Scientist: The target is pullulanase from Bacillus, possibly just one domain: MFSIEEYTVELLEDPTGLLSGDIYEFKIFINVDEEDDLYSEKGVYVRVLFKVENNQKKISQASFHEQLTDRYLDFELEEEEEALIFQFCESNLPQE

The starting design is an 82-residue minibinder: NNPSPGLSPEEVRREARRIMARAAERAKKAETRDELEYSFIDSRRMLNKLEESVESPENKAIVAGFMGQLVRMFAEAFERFQ

Co-folded model of the target and the binder:
Amino acid sequence: MFSIEEYTVELLEDPTGLLSGDIYEFKIFINVDEEDDLYSEKGVYVRVLFKVENNQKKISQASFHEQLTDRYLDFELEEEEEALIFQFCESNLPQE
Amino acid sequence: NNPSPGLSPEEVRREARRIMARAAERAKKAETRDELEYSFIDSRRMLNKLEESVESPENKAIVAGFMGQLVRMFAEAFERFQ
């Protein structure tokens, strides 16, 4: 399990109308124990596409990335990690 | 990494065609609407970065043309997930 250091969030604009609902892109920068296989000295973040549609919210995509390089890291979120990320995204949606 | 400023029109077309080929492959492989949306978002971002890296109206118009192609390609692909 990791801890959250900081984050950014952006509502993705869609002038084309092809995307359904509102999609927010989060980058969630995390601390990972050095003993964990996910650990990288270059830093780790979770990229999340968080969708809000008809008062329903969901994680439509989430993946681990190396912070300095943006390289995809081939690890899956565990159920507990996904729940933590969901609650974080839900609580930190921008008020605009 | 931004592309180098001063790309020629042919270099811009080449880069845009590479982006389009990858987008088409990802759209074909997408098995859910979420995956297709993810592919569209990423592909659009790549074209937007290319547009930002060029200065001339000619090169910006070239990228805008490919953006239109991308939108039409994904509009057709989204019909699979109605």

How does it sit?

Colleague: All structures and outcomes here are computed, not measured. The binder's second helix lies across target strands and a loop. Its Tyr38, Phe40 and Ile41 supply packing, Arg33 and Glu37 hydrogen-bond to the loop, and Asp34, Glu37, Asp42, Arg44 and Arg45 form salt bridges. From the third helix, Val71 meets target Thr16, while Ala75 and Phe78 meet target Leu18. This is our baseline.

Scientist: What happens to the binder with serine in place of Asp42, valine in place of Arg44, and alanine in place of both Arg45 and Val71?

Colleague: It scores below the baseline. Salt bridges to target Arg47, Asp14 and Glu25 disappear, along with hydrogen bonds to target Leu18 and Ser20. New loop contacts from the binder's Asn48 and Met67 apparently cannot compensate.

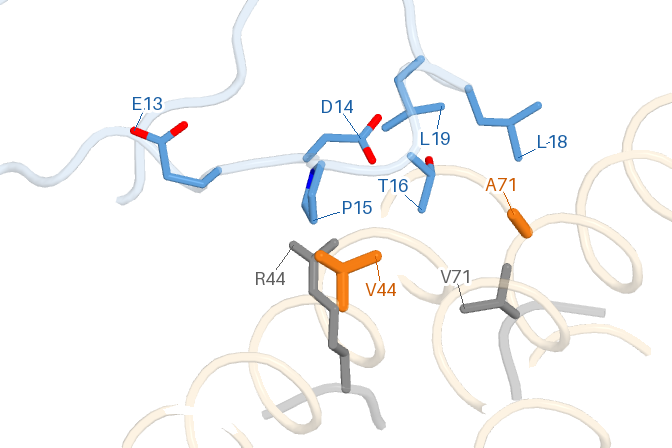
Valine in place of Arg44 and alanine in place of Val71 near target Asp14 and Thr16, with old side chains gray, new ones orange and target residues blue. Throughout, dashed lines are the polar contacts of just the one model drawn; some don't hold up in repeat predictions, and the text doesn't count them.

Scientist: And glycine in place of Arg33, serine in place of Asp34 and glutamate in place of Asp42?

Colleague: That scores far below the baseline, with no reliable placement. Losing Arg33's bond to the target Leu18 backbone and Asp34's pairing with target Lys58 may contribute.

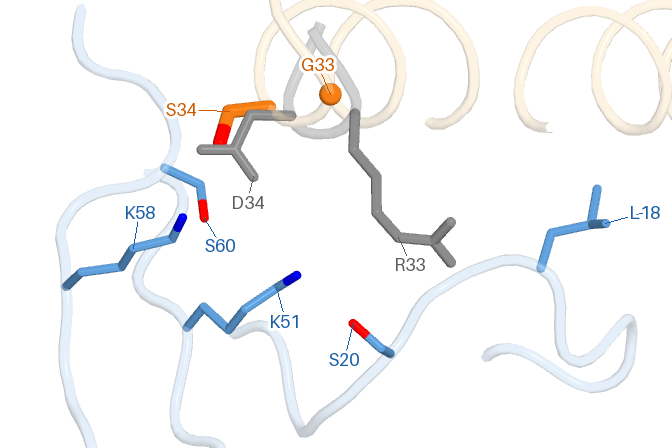
Serine in place of Asp34 and glycine in place of Arg33, near target Leu18 and Lys58.

Scientist: How about glutamate in place of Asp34, glutamine in place of Arg44, isoleucine in place of Val71 and asparagine in place of Phe74?

Colleague: Far below the baseline, and the pose is uncertain. Glutamate keeps the charge that paired with target Lys58 but reaches farther, while glutamine cannot form a salt bridge with target Asp14. No single cause stands out.

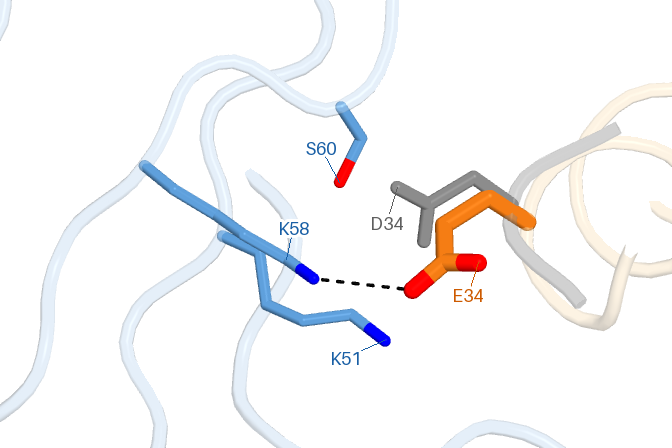
Glutamate in place of Asp34, beside target Lys51, Lys58 and Ser60.

Scientist: Suppose we put valine in place of Arg33, lysine in place of Arg45 and tyrosine in place of Phe74?

Colleague: The design scores below the baseline. Lysine reproduces arginine's contacts, and position 74 still only grazes target Leu18. The likelier cost is that valine cannot bond to that leucine's backbone, and the binder's Glu37 also releases target Ser20.

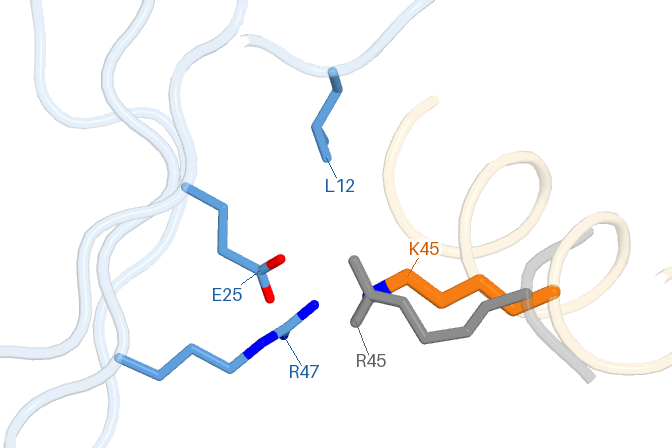
Lysine in place of Arg45, near target Glu25 and Arg47.

Scientist: What about glutamine in place of Arg33, methionine in place of Ile41 and threonine in place of Val71?

Colleague: This falls far below the baseline, without a dependable pose. Ile41 sat among target Leu12, Leu19 and Ile23, where flexible methionine may fit less well, though the other changes could matter too.

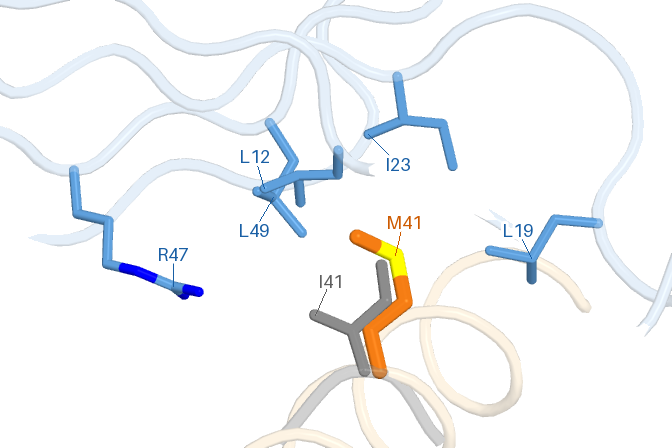
Methionine in place of Ile41, among target Leu12, Leu19 and Ile23.

Scientist: And lysine in place of Glu37, valine in place of Ile41, proline in place of Arg44 and alanine in place of Arg45?

Colleague: It scores far below the baseline and finds no convincing position. Lysine puts positive charge where glutamate paired with target Lys51, and proline tends to break helices. Either could be costly.

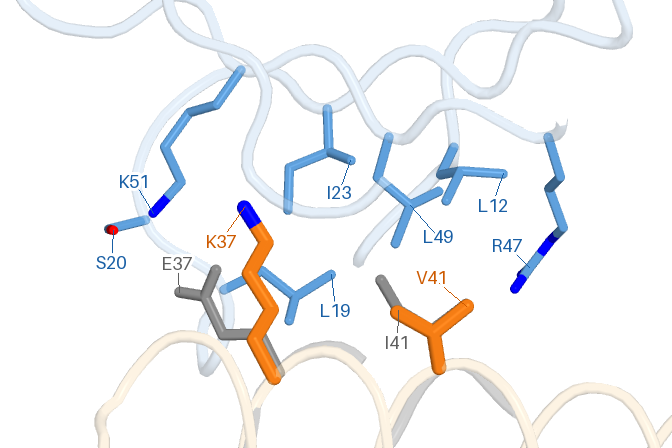
Lysine in place of Glu37 and valine in place of Ile41, overlaid on the baseline pose near target Leu19 and Lys51.

Scientist: Take serine in place of Asp34, valine in place of Ile41, arginine in place of Ala75 and lysine in place of Phe78.

Colleague: The result is far below the baseline, with placement unresolved. Charged side chains replace the nonpolar pair against target Leu18, probably a poor match for its hydrocarbon surface. Valine also offers less packing than isoleucine.

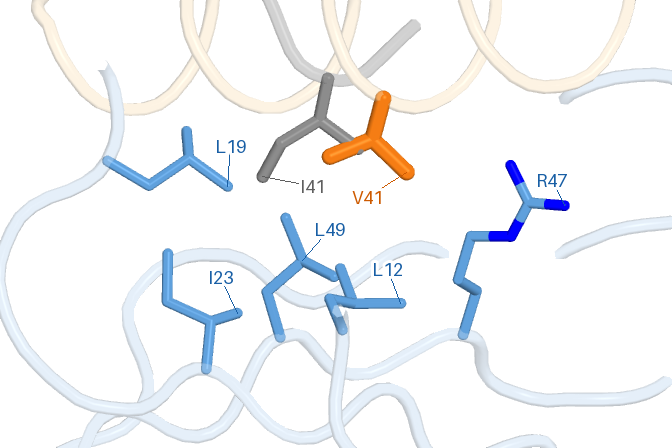
Valine in place of Ile41, near target Leu12, Leu19 and Ile23.

Scientist: What comes of tyrosine in place of both Glu37 and Arg44, with glutamine in place of Arg45?

Colleague: That design lands far below the baseline, and its pose cannot be trusted. Glu37 bonded to target Ser20 and paired with Lys51, a combination bulky, neutral tyrosine is unlikely to reproduce.

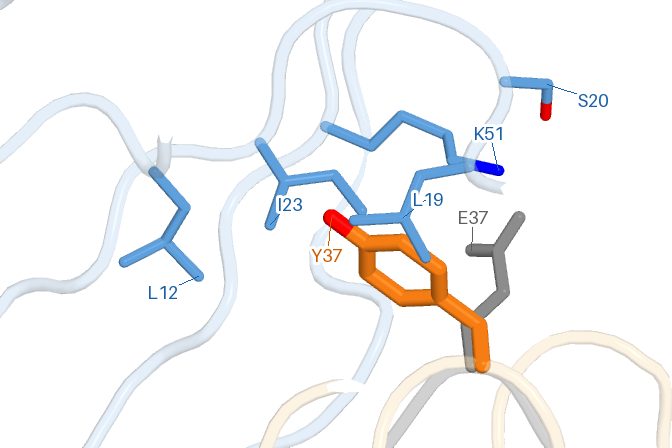
Tyrosine in place of Glu37, overlaid on the baseline pose near target Ser20 and Lys51.

Scientist: And serine in place of Asn1, asparagine in place of Tyr38 and glutamine in place of Arg45?

Colleague: It scores far above the baseline and replaces it, so all three changes carry forward. Asn38 keeps tyrosine's packing on target Leu49 and Gln61 and adds hydrogen bonds to Ser60, including its backbone. Arg45 paired with target Glu25 but sat near the like charge of target Arg47, whereas neutral Gln45 hydrogen-bonds to both. The binder's Ile41 also reaches target Leu49. Position 1 makes no steady contact, so the amides probably share the credit.

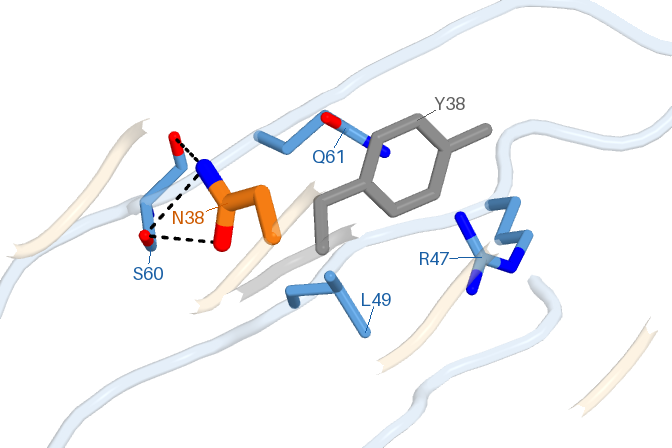
Asparagine in place of Tyr38, beside target Leu49, Ser60 and Gln61.

Scientist: From there, how does it fare with tyrosine in place of Glu37, lysine in place of Phe74 and leucine in place of Phe78?

Colleague: Far below the new baseline, with no credible pose. The carboxylate serving target Ser20 and Lys51 is gone again, and removing the rings near target Leu18 may add to the cost.

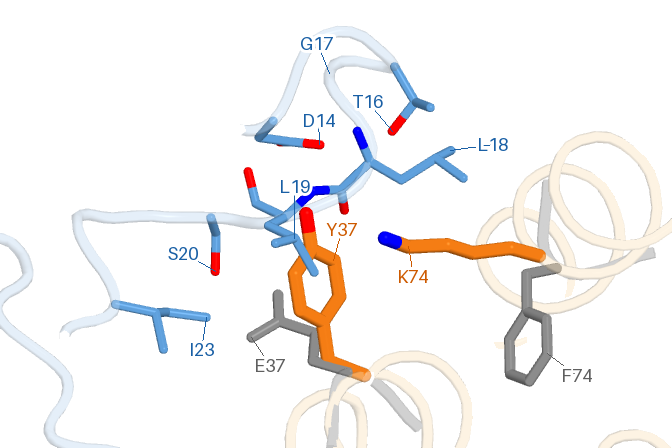
Tyrosine in place of Glu37 and lysine in place of Phe74, overlaid on the baseline pose near target Leu18 and Ser20.

Scientist: What about glutamine in place of both Arg26 and Asp42, leucine in place of Phe40 and glutamate in place of Lys49?

Colleague: It scores far below the baseline. Asp42 paired with target Arg47 and bonded to Gln61, and glutamine does neither, a plausible cause. Leu40 keeps target Leu18 but loses Leu19, while binder positions 26 and 49 give up only glancing contacts.

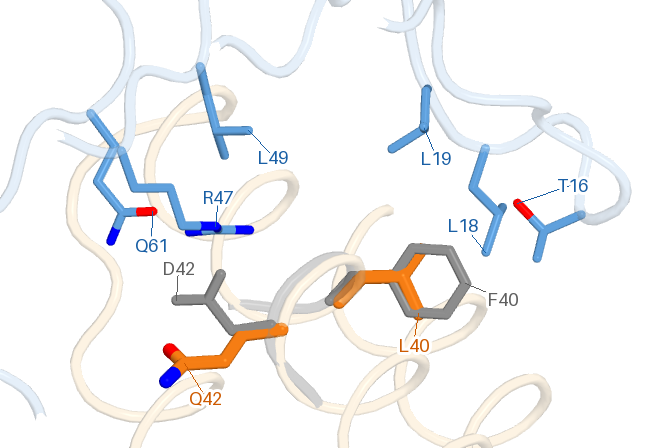
Leucine in place of Phe40 and glutamine in place of Asp42, near target Leu18 and Arg47.

Scientist: And asparagine in place of Gly6, aspartate in place of Arg17, leucine in place of Phe40 and threonine in place of Val71?

Colleague: This one scores above the baseline and takes over, with all four changes. Leu40 again packs only on target Leu18, Thr71 keeps target Thr16, and binder positions 6 and 17 stay clear. The binder's Arg44 trades its bond to the target Glu13 backbone for packing on Pro15 and Thr16. These contacts don't clearly explain the gain, but Leu40 and Thr71 alone seem unlikely to account for the earlier drops.

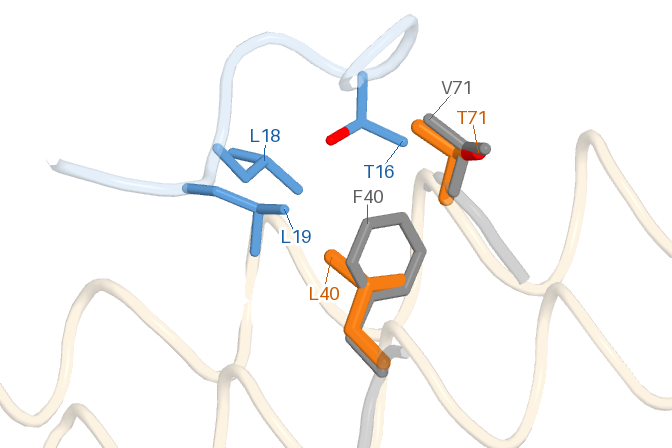
Leucine in place of Phe40 and threonine in place of Val71, near target Thr16 and Leu18.

Scientist: Consider asparagine in place of Arg26, lysine in place of Leu40 and valine in place of Phe74.

Colleague: The design drops far below the baseline and has no reliable orientation. Arg26 was hydrogen-bonding to target Gln61, perhaps beyond asparagine's reach, and lysine brings charge to a nonpolar contact with target Leu18.

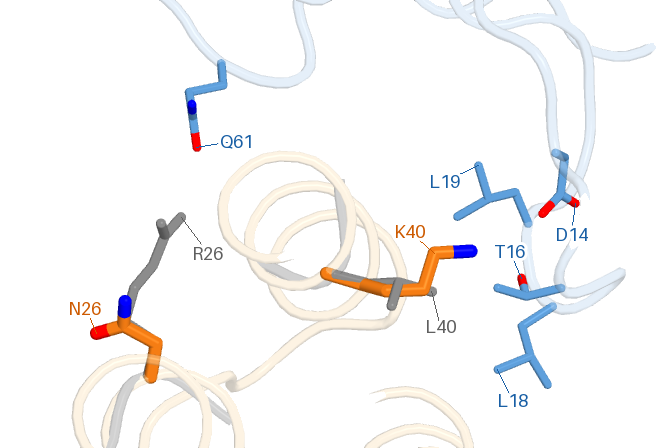
Lysine in place of Leu40 and asparagine in place of Arg26, overlaid on the baseline pose near target Leu18 and Gln61.

Scientist: How about leucine in place of Arg33, glutamate in place of Asn38, serine in place of Asp42 and tyrosine in place of Gln45?

Colleague: It scores far below the baseline. Glu38 pairs with target Arg47 but abandons Ser60, and the other changed positions lose steady contact. The new salt bridge seems a poor trade for that polar network.

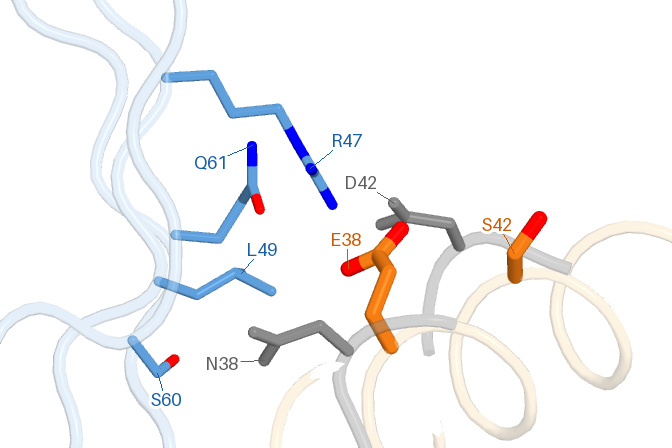
Glutamate in place of Asn38 and serine in place of Asp42, near target Arg47 and Ser60.

Scientist: And tyrosine in place of Arg44, methionine in place of Leu50 and serine in place of Ala64?

Colleague: That scores level with the baseline, which stays. Tyrosine packs on target Pro15 and Thr16 as arginine did, suggesting charge is dispensable there. The other changes make no steady contact.

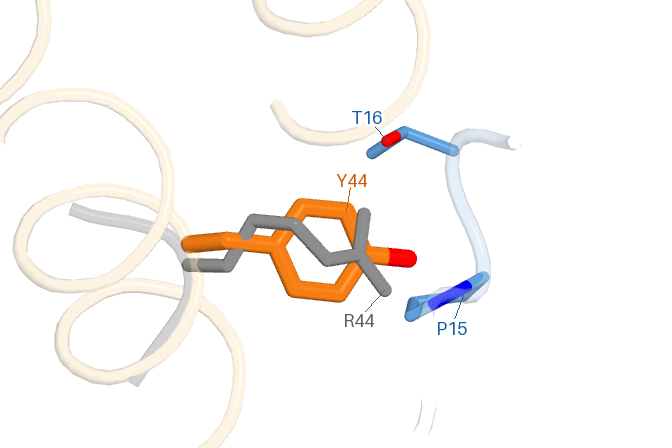
Tyrosine in place of Arg44, against target Pro15 and Thr16.

Scientist: What happens with methionine in place of Glu37, arginine in place of Asn38, phenylalanine in place of Ile41 and asparagine in place of Phe78?

Colleague: It comes in far below the baseline, its placement in doubt. Methionine cannot pair with target Lys51, arginine brings positive charge near target Arg47, and phenylalanine may crowd isoleucine's site. Their effects can't be separated.

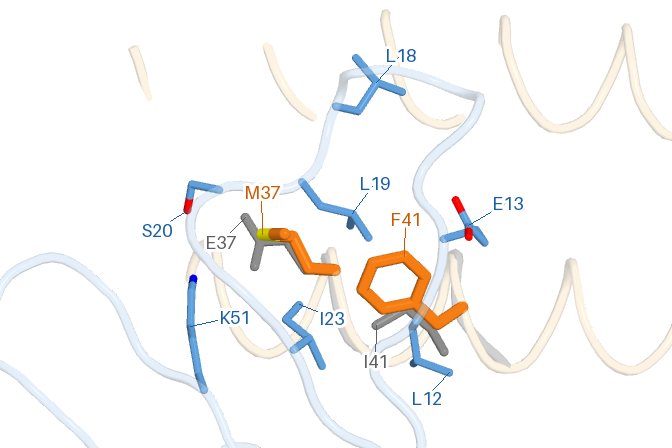
Phenylalanine in place of Ile41 and methionine in place of Glu37, overlaid on the baseline pose near target Leu19, Ile23 and Lys51.

Scientist: And tyrosine in place of Arg44, glycine in place of Ser53 and glutamine in place of Met67?

Colleague: It scores about even with the baseline and isn't adopted. Tyrosine again preserves the loop packing, and the other changes stay off the target. The binder's Asp42 loses its bond to target Gln61 at no evident cost.

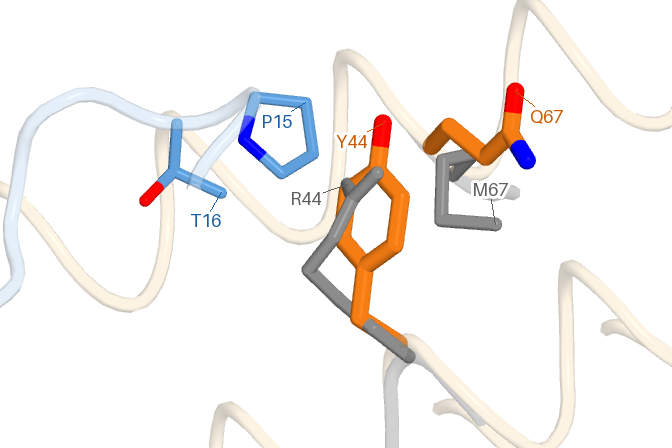
Tyrosine in place of Arg44 and glutamine in place of Met67, with target Pro15 and Thr16.

Scientist: What of tyrosine in place of Arg33, glutamate in place of Asp34, valine in place of Arg44 and leucine in place of Phe74?

Colleague: The design scores far below the baseline. Tyr33 loses the bond to target Leu18, Glu34 misses target Lys51 and Lys58 despite its charge, and short Val44 only brushes the loop. The binder's Glu37 also releases target Leu19 and Ser20, so the loop seems poorly held.

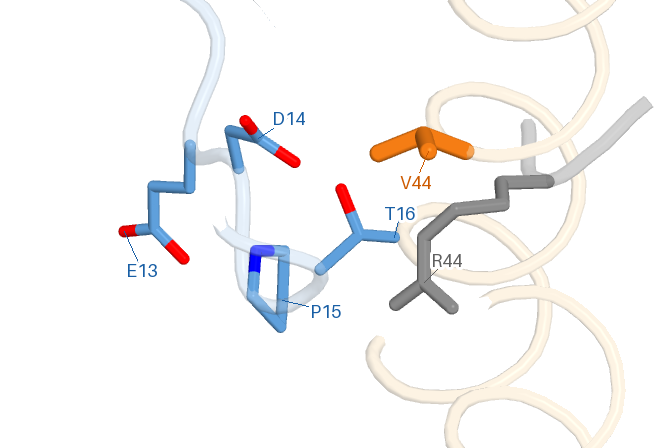
Valine in place of Arg44, near target Pro15 and Thr16.

Scientist: And glutamine in place of Arg33, asparagine in place of Leu40 and glutamate in place of Asp42?

Colleague: Far below the baseline. Gln33 bonds to target Ser20 instead of Leu18, and polar Asn40 loses its packing on that leucine. Glu42 misses target Arg47 and Gln61, suggesting length matters alongside charge.

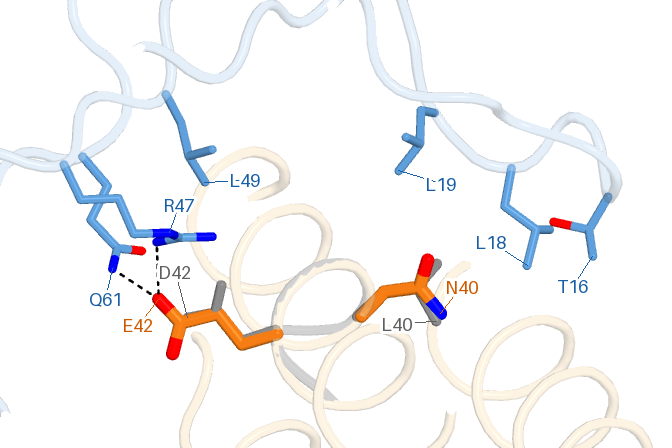
Glutamate in place of Asp42 and asparagine in place of Leu40, near target Leu18 and Arg47.

Scientist: Which design is best overall?

Colleague: The one carrying Ser1, Asn6, Asp17, Asn38, Leu40, Gln45 and Thr71. It scores far above the start, with a confidently predicted interface.

Its sequence is: SNPSPNLSPEEVRREADRIMARAAERAKKAETRDELENSLIDSRQMLNKLEESVESPENKAIVAGFMGQLTRMFAEAFERFQ

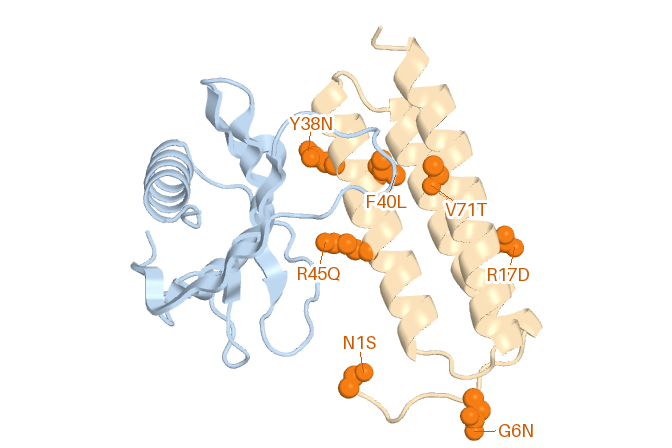
The final complex, with the target pale blue, the binder pale orange and side chains that differ from the start as orange spheres.

Scientist: So what does this target want from a binder?

Colleague: With the caution that changes always came in groups, the predictions favor a nonpolar center ringed by well-fitted polar groups. The binder's Ile41 packs among target Leu12, Leu19, Ile23 and Leu49, while Leu40, Ala75 and Phe78 cover target Leu18. Around them, Arg33 bonds to the target Leu18 backbone, Glu37 holds target Ser20 and Lys51, and short aspartates at 34 and 42 meet the target's lysines and Arg47. Neutral amides suit binder positions 38 and 45, facing target Ser60 and Arg47, and position 44 accepts arginine or tyrosine against the loop.

The predictions argue against replacing Arg33, Glu37 or Ile41, lengthening or neutralizing those aspartates, or putting charged or polar side chains in place of the nonpolar ones that cover target Leu18.